Client: The target is a DUF3127 domain-containing protein from Bacteroidota: MEIEGSVKLIFETQTFNSGFQKREFVITTKEQYPQDIKFELVKDRIDLVDAYNPGDDLKVHFNIRGNEYNGKYFVNLQAWRIEAIAPQAAEPVDFGSAGLPEEPPMADDGAEDDLPF

My starting antibody Fv is: VH: EVQLQESGPSLVKPSQTLSLTCSVTGDSVSSGLWSWIRKFPGNKLEYMGYINSLGETNYHPSLKSRISITRDTSKNQYYLQLNSVTTEDTATYYCASRKEGVWGAGTTVTVSS VL: DIVLTQSPATLSVTPGDSVSLSCRASQSVNNYLHWYQQKSHESPRLLIKYASTLESGIPSRFSGSGSGTDFTLSINSVETEDFGMYFCQQWHNGLSTFGGGTKLEIK

Here is the predicted structure of the unmutated complex.
Amino acid sequence: MEIEGSVKLIFETQTFNSGFQKREFVITTKEQYPQDIKFELVKDRIDLVDAYNPGDDLKVHFNIRGNEYNGKYFVNLQAWRIEAIAPQAAEPVDFGSAGLPEEPPMADDGAEDDLPF
Amino acid sequence: EVQLQESGPSLVKPSQTLSLTCSVTGDSVSSGLWSWIRKFPGNKLEYMGYINSLGETNYHPSLKSRISITRDTSKNQYYLQLNSVTTEDTATYYCASRKEGVWGAGTTVTVSS
Amino acid sequence: DIVLTQSPATLSVTPGDSVSLSCRASQSVNNYLHWYQQKSHESPRLLIKYASTLESGIPSRFSGSGSGTDFTLSINSVETEDFGMYFCQQWHNGLSTFGGGTKLEIK
């Protein structure tokens, strides 16, 4: 799934007791009714947002992650790819784009054991 | 401590491809943001582009037709290729870690017949 | 591209003097402006990040100020090891530009 918007906030990396790391960021969508949408980056993807500052325009690729805790259901948006929106018309394939990233598996390991909901 | 070291030829002929290597210690090129920057005679700096933790690249628009940044995570190295060089590509080339603000010592490349 | 204009191009001073170096952006960069020092035969060294935050290990005689388009690097009581080149840098949409530099030299 993809969505475009401007960076509103970038949070510091959180490290949990298990050693699990998470980094959150917020974009404001450019629709008629703008939405502030929070995404999370985990594991080897926490550095993806380092290229950007608040005010930058991004396309965010993400998965919807749902879970249950104590009879309550929660939804998180897990970003797995971020790219800048160029002001120019799209170029043909960038010769530096070899090895395009894969979407991570939907089933993650138990690295989120210490995360509160 | 993150350290970066550039290596490659000091002389390249016009129309050839400039190829440089950055060797990284103290951090993994598979995480973070790894850049190439050059300094022209006269002290003008130009940001050339980066490779990120996914192996994706972003290049300065003026170089996009000629530049390639790649990596080898098993060697903990990343690379610059600049095609079709001219004398205007004569510069000191630096590799740098964006996250740490650490630069290599630089390597001077002269493009001359 | 965001153009960063540094002034003066050269600044000649005696050790002990206090100086200010200017960086002006062609459009607002908020506080995403960084300062580097490069001494002769050395790699650039980060001094100030985010306009005003002193990098760890940098002497407190260095300070940065400004936001938007006008930024200043100040050196209180210049020491002999401070002579060299100074660059401002900004990041926008994943790419960066640099100022033309200010050379700080002994009078």

Where do they meet?

Consultant: The site centres on the target's helical Asp47, Leu48, Asp50 and Ala51, continues through the Tyr52–Pro54 loop to Asp56 and Asp57, and includes Arg45, Arg81 and Pro101. Every structure and binding effect here is inferred by computation, not observed.

Antibody residues carry HC or LC for heavy or light chain, numbered sequentially along each; the rest are the target's. Each mutant is built on and compared with the template, the best design so far.

Client: What does LC Gly94→Lys do in CDR-L3?

Consultant: Predicted binding is much weaker. The glycine makes a backbone hydrogen bond with Ala51, while the mutant cannot be placed on the target with confidence. A long, charged side chain may not fit there.

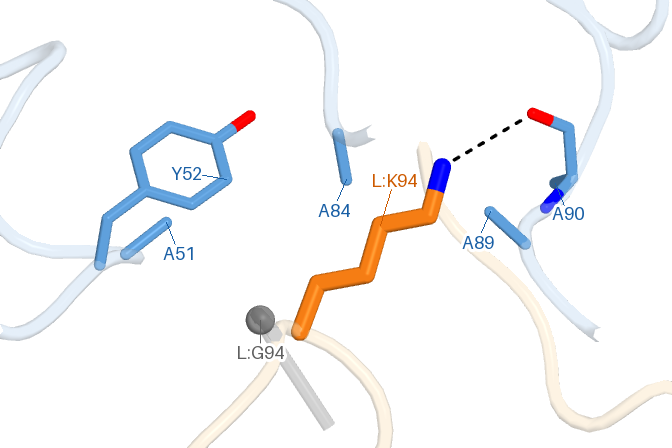
LC Gly94→Lys near Ala51, Tyr52 and Ala84, with the old side chain gray, the new one orange and target residues blue. Each close-up shows one of several predicted models, with close polar atoms joined by dashes; the text counts only contacts that most of the models share.

Client: And HC Tyr50→Gly with HC Tyr59→Phe, in CDR-H2?

Consultant: Predicted binding is essentially unchanged. HC Tyr50's contact with Ala51 goes, as does LC Gly94's hydrogen bond, and HC position 59 makes no lasting contact either way. Neither lost interaction seems essential in this template.

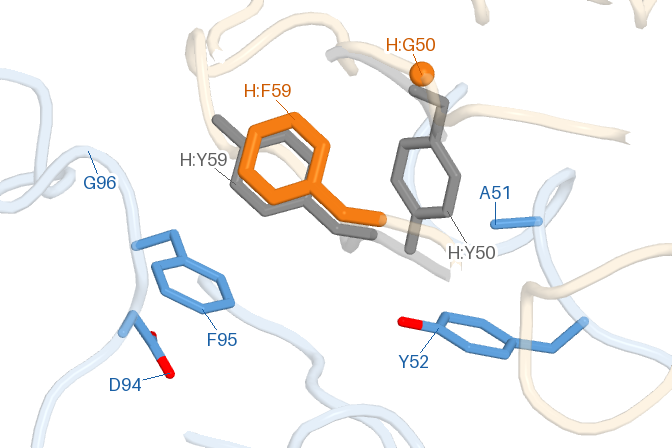
HC Tyr50→Gly and HC Tyr59→Phe, with Ala51, Tyr52 and Phe95.

Client: How about LC Tyr32→Phe in CDR-L1?

Consultant: No real change in affinity is expected. Both rings rest against Asn53 and Pro54, so the hydroxyl looks dispensable. The antibody shifts, losing HC Leu54's contact with Arg81 and HC Lys99's salt bridge to Asp47, at no apparent net cost.

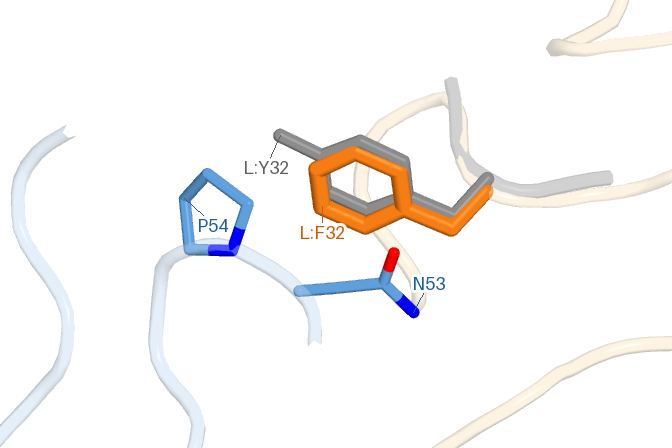
LC Tyr32→Phe beside Asn53 and Pro54.

Client: What about LC Trp91→Phe in CDR-L3?

Consultant: It is predicted to improve binding, and becomes the template. Either residue hydrogen-bonds to Asn53 through its backbone. The antibody moves, giving up the HC Leu54–Arg81, HC Lys99–Asp47 and LC Gly94–Ala51 interactions. The smaller ring may let it settle better, but the contacts don't explain the gain.

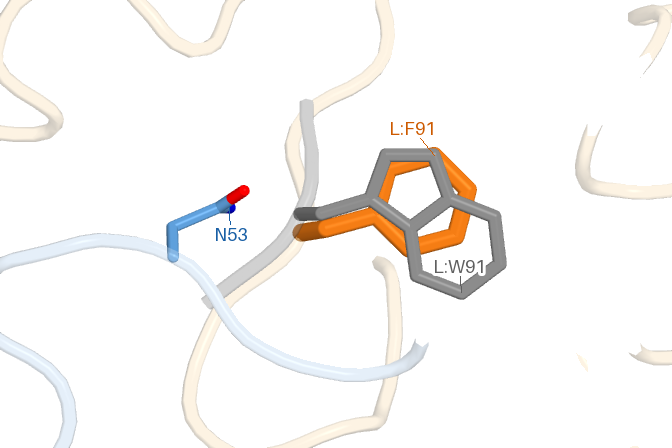
LC Trp91→Phe beside Asn53.

Client: And HC Glu56→Asp in CDR-H2?

Consultant: This is expected to enhance affinity, so the template takes it on. The shorter acid keeps the salt bridge to Arg81 but leaves Pro101. HC Tyr50 now hydrogen-bonds to Tyr52 and HC Ser53 to Asp47, while HC Leu54 trades Arg45 for Arg81. Holding the same charge on a shorter arm may draw the loop closer.

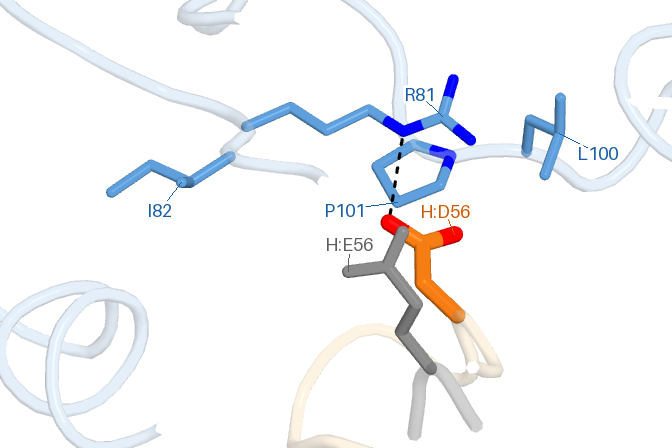
HC Glu56→Asp with Arg81 and Pro101.

Client: What happens with LC Tyr32→Gly plus LC Asn93→Arg?

Consultant: The pair is predicted to impair binding severely. Glycine leaves Pro54 and only grazes Asn53. Arginine keeps the backbone hydrogen bond to Asp56 but bonds to Ile85's backbone instead of Asp57's. The antibody shifts and, despite new contacts elsewhere, HC Arg98 loses its hold on Ala51. Either edit could be responsible.

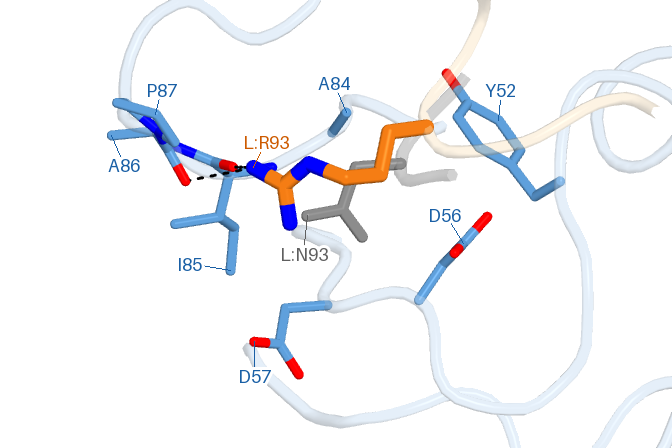
LC Asn93→Arg with Asp56, Asp57 and Ile85.

Client: And LC Asn93→His alone?

Consultant: Predicted binding is far weaker. Asparagine hydrogen-bonds with Asp56 and the backbone of Asp57, whereas the histidine mutant yields no reliable binding arrangement. This spot probably needs the compact amide, which would also fit the arginine result.

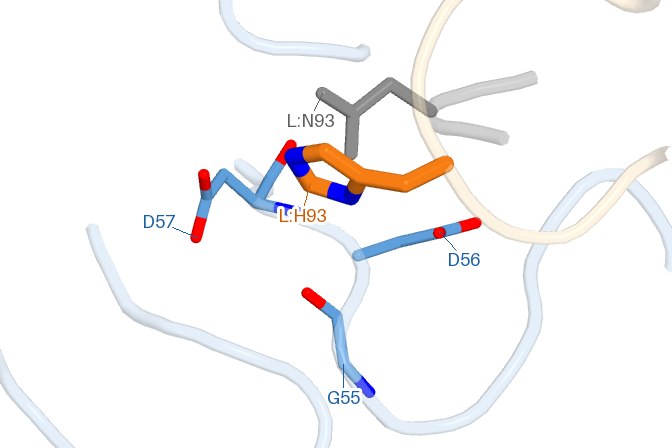
LC Asn93→His laid onto the template's arrangement, with Gly55, Asp56 and Asp57.

Client: What of HC Gly32→Arg, in CDR-H1, with LC Tyr32→Trp?

Consultant: Together they are expected to reduce affinity sharply. Tryptophan still covers Asn53 and Pro54, but arginine merely brushes Asp47, where glycine made a backbone hydrogen bond. HC Lys99 replaces HC Leu33 against Asp50 and nears the like-charged Arg23. The heavy-chain side looks more disturbed, though this mutant cannot separate the edits.

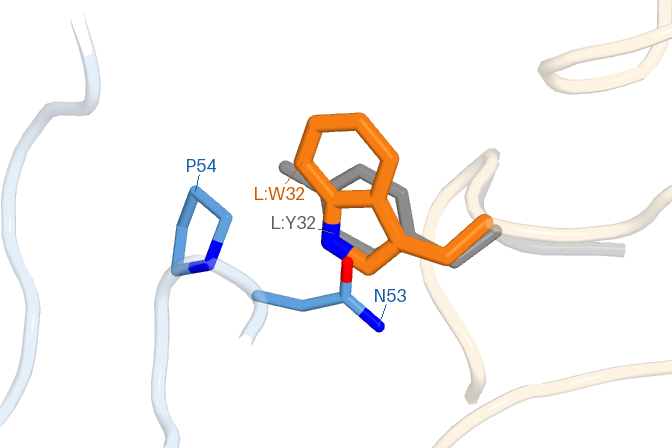
LC Tyr32→Trp beside Asn53 and Pro54.

Client: And HC Gly32→Tyr?

Consultant: Predicted binding is much weaker, although the backbone bond to Asp47 survives and the ring adds contact with it. The contacts don't account for that; perhaps the loop needs glycine's flexibility or small size.

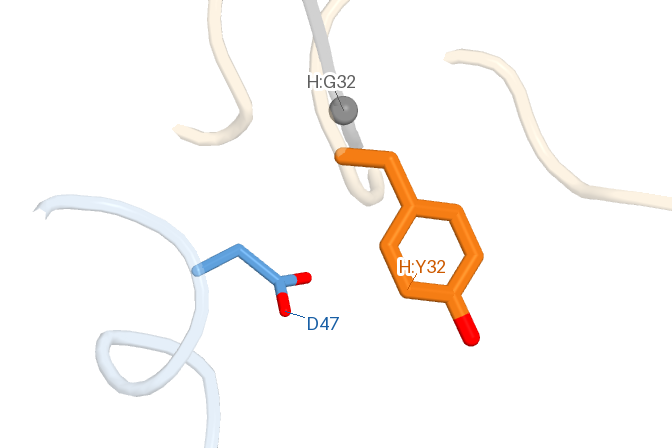
HC Gly32→Tyr beside Asp47.

Client: Next door, what does HC Ser31→Asp do?

Consultant: Predicted binding stays about level. Serine scarcely reaches Asp47, and aspartate puts a like charge near it. Any repulsion seems mild, perhaps because this position lies at the interface's edge.

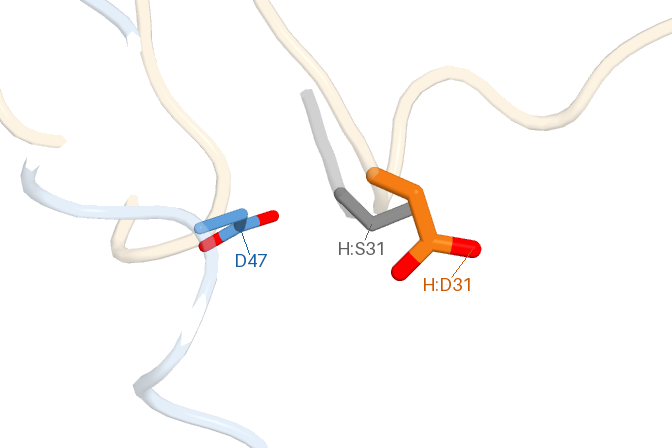
HC Ser31→Asp near Asp47.

Client: How about HC Leu54→Ile with HC Thr57→Asn, in CDR-H2?

Consultant: Predicted binding is stronger, and both edits join the template. Isoleucine keeps leucine's contacts with Leu48, Arg81 and Pro101 and adds Arg45, while HC Ser53 gains a hydrogen bond to Asp44's backbone. HC position 57 has no lasting contact before or after. Isoleucine's branching may suit this patch of greasy side chains and arginine stems, but neither edit is tested alone.

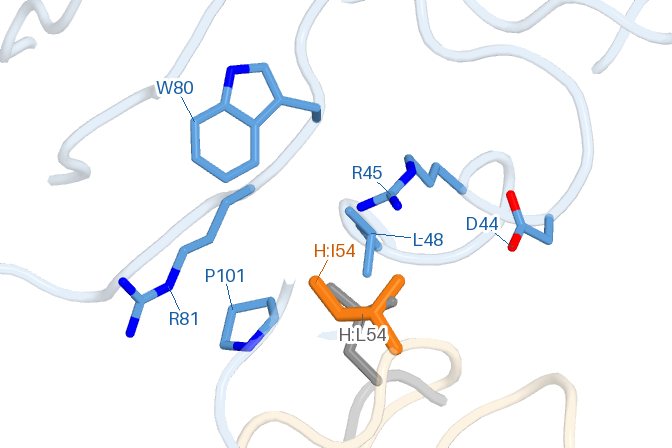
HC Leu54→Ile with Arg45, Leu48, Arg81 and Pro101.

Client: And HC Gly32→Arg by itself?

Consultant: It is predicted to impair binding. A salt bridge to Asp47 replaces the backbone hydrogen bond, but HC Leu33 leaves Asp50, HC Tyr50 loses its bond to Tyr52, and HC Lys99 approaches Arg23. As with tyrosine, a bulky replacement seems to cost more than its new contact returns.

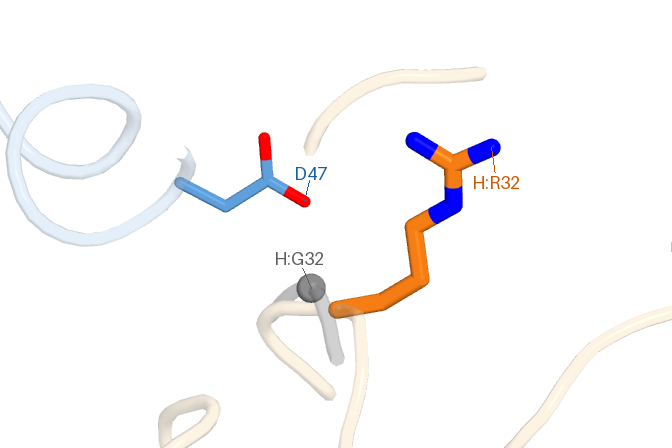
HC Gly32→Arg beside Asp47.

Client: What about LC His92→Asn in CDR-L3?

Consultant: That is expected to reduce affinity greatly. Both residues make only glancing contact with Asp56, so the contacts offer no explanation. Histidine might support the loop shape that positions LC Phe91 and LC Asn93.

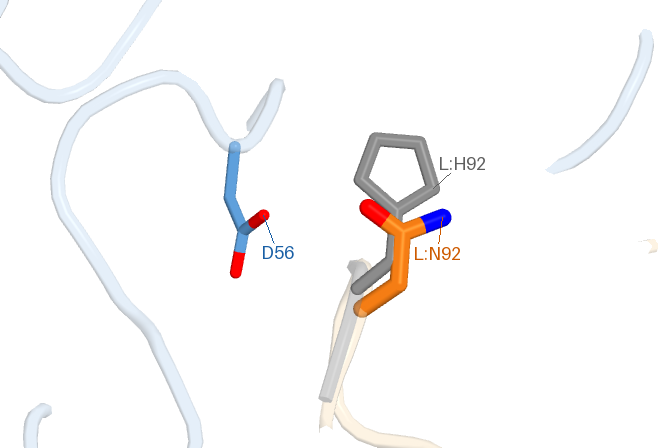
LC His92→Asn near Asp56.

Client: And HC Leu33→Ile in CDR-H1?

Consultant: Expected affinity hardly moves. Both isomers lie against Asp50 and Ala51, suggesting that either hydrophobic shape serves.

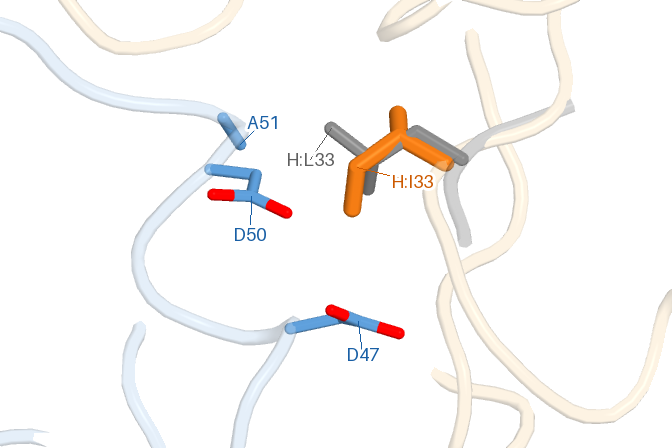
HC Leu33→Ile with Asp47, Asp50 and Ala51.

Client: What does LC Gly94→Ile do?

Consultant: Predicted binding is far weaker. Glycine lightly touches Ala51, Tyr52 and Asp56; isoleucine presses against Tyr52 and Ala84. HC Lys99 regains its salt bridge to Asp47, but HC Tyr50 loses its bond to Tyr52 and HC Arg98 loses Ala51. Taken with lysine, this suggests that bulk here disrupts the fit, whether charged or hydrophobic.

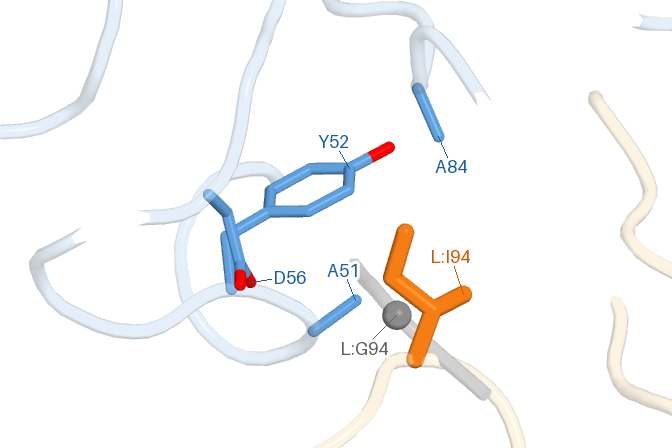
LC Gly94→Ile with Ala51, Tyr52, Asp56 and Ala84.

Client: And HC Ser31→Arg?

Consultant: Predicted binding is about the same. Serine skims Asp47, and arginine only skims Asp47 and Gln21. With neither charge making a difference, this position appears permissive.

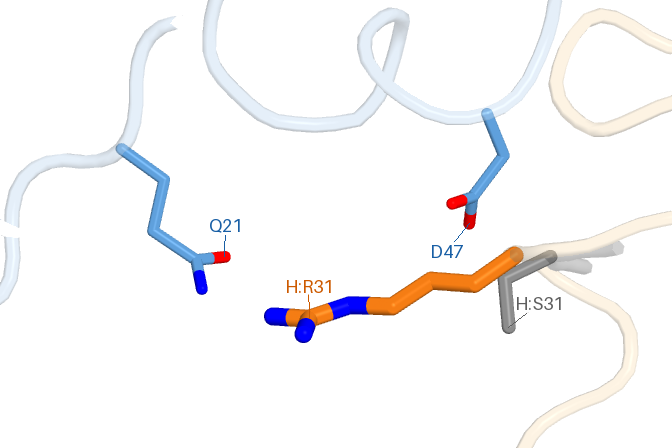
HC Ser31→Arg near Gln21 and Asp47.

Client: Which design comes out best overall?

Consultant: The template carrying LC Trp91→Phe, HC Leu54→Ile, HC Glu56→Asp and HC Thr57→Asn. Its predicted binding is much stronger than the starting antibody's, and its modelled interface is moderately confident.

Its sequence is: VH: EVQLQESGPSLVKPSQTLSLTCSVTGDSVSSGLWSWIRKFPGNKLEYMGYINSIGDNNYHPSLKSRISITRDTSKNQYYLQLNSVTTEDTATYYCASRKEGVWGAGTTVTVSS VL: DIVLTQSPATLSVTPGDSVSLSCRASQSVNNYLHWYQQKSHESPRLLIKYASTLESGIPSRFSGSGSGTDFTLSINSVETEDFGMYFCQQFHNGLSTFGGGTKLEIK

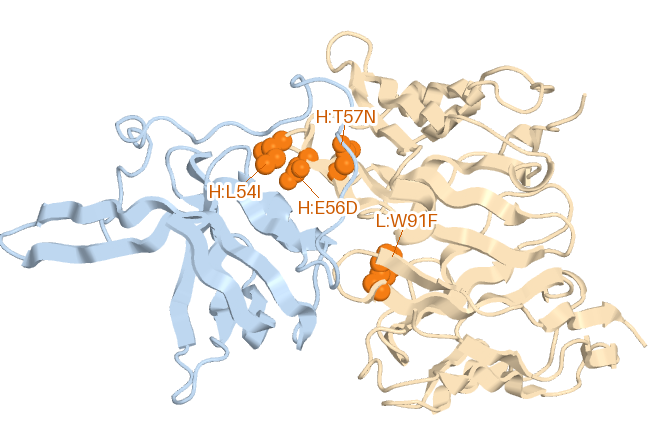
The whole final complex, with the target pale blue, the antibody pale orange and side chains that differ from the start as orange spheres.

Client: So what does this target want from a binder?

Consultant: The predictions favor a close fit and conservative changes. Along the target's helix, they favor glycine at HC 32 by Asp47, and leucine or isoleucine at HC 33 over Asp50 and Ala51. HC Arg98 also holds Ala51, and both mutants that lose this contact have much weaker predicted binding. Around Leu48 and Arg81, the preference is a branched hydrophobe at HC 54, with isoleucine supported only alongside HC Asn57, and a short acid at HC 56.

On the light chain, the predictions favor tyrosine or phenylalanine at LC 32 against Asn53 and Pro54, phenylalanine at LC 91, histidine at LC 92, asparagine at LC 93 for Asp56 and Asp57, and glycine at LC 94.

They argue against bulk at either glycine, against replacing LC His92 or LC Asn93, and against adding arginine just because the site is acidic: it is expected to gain nothing at HC 31 and to reduce affinity at HC 32, even with a salt bridge.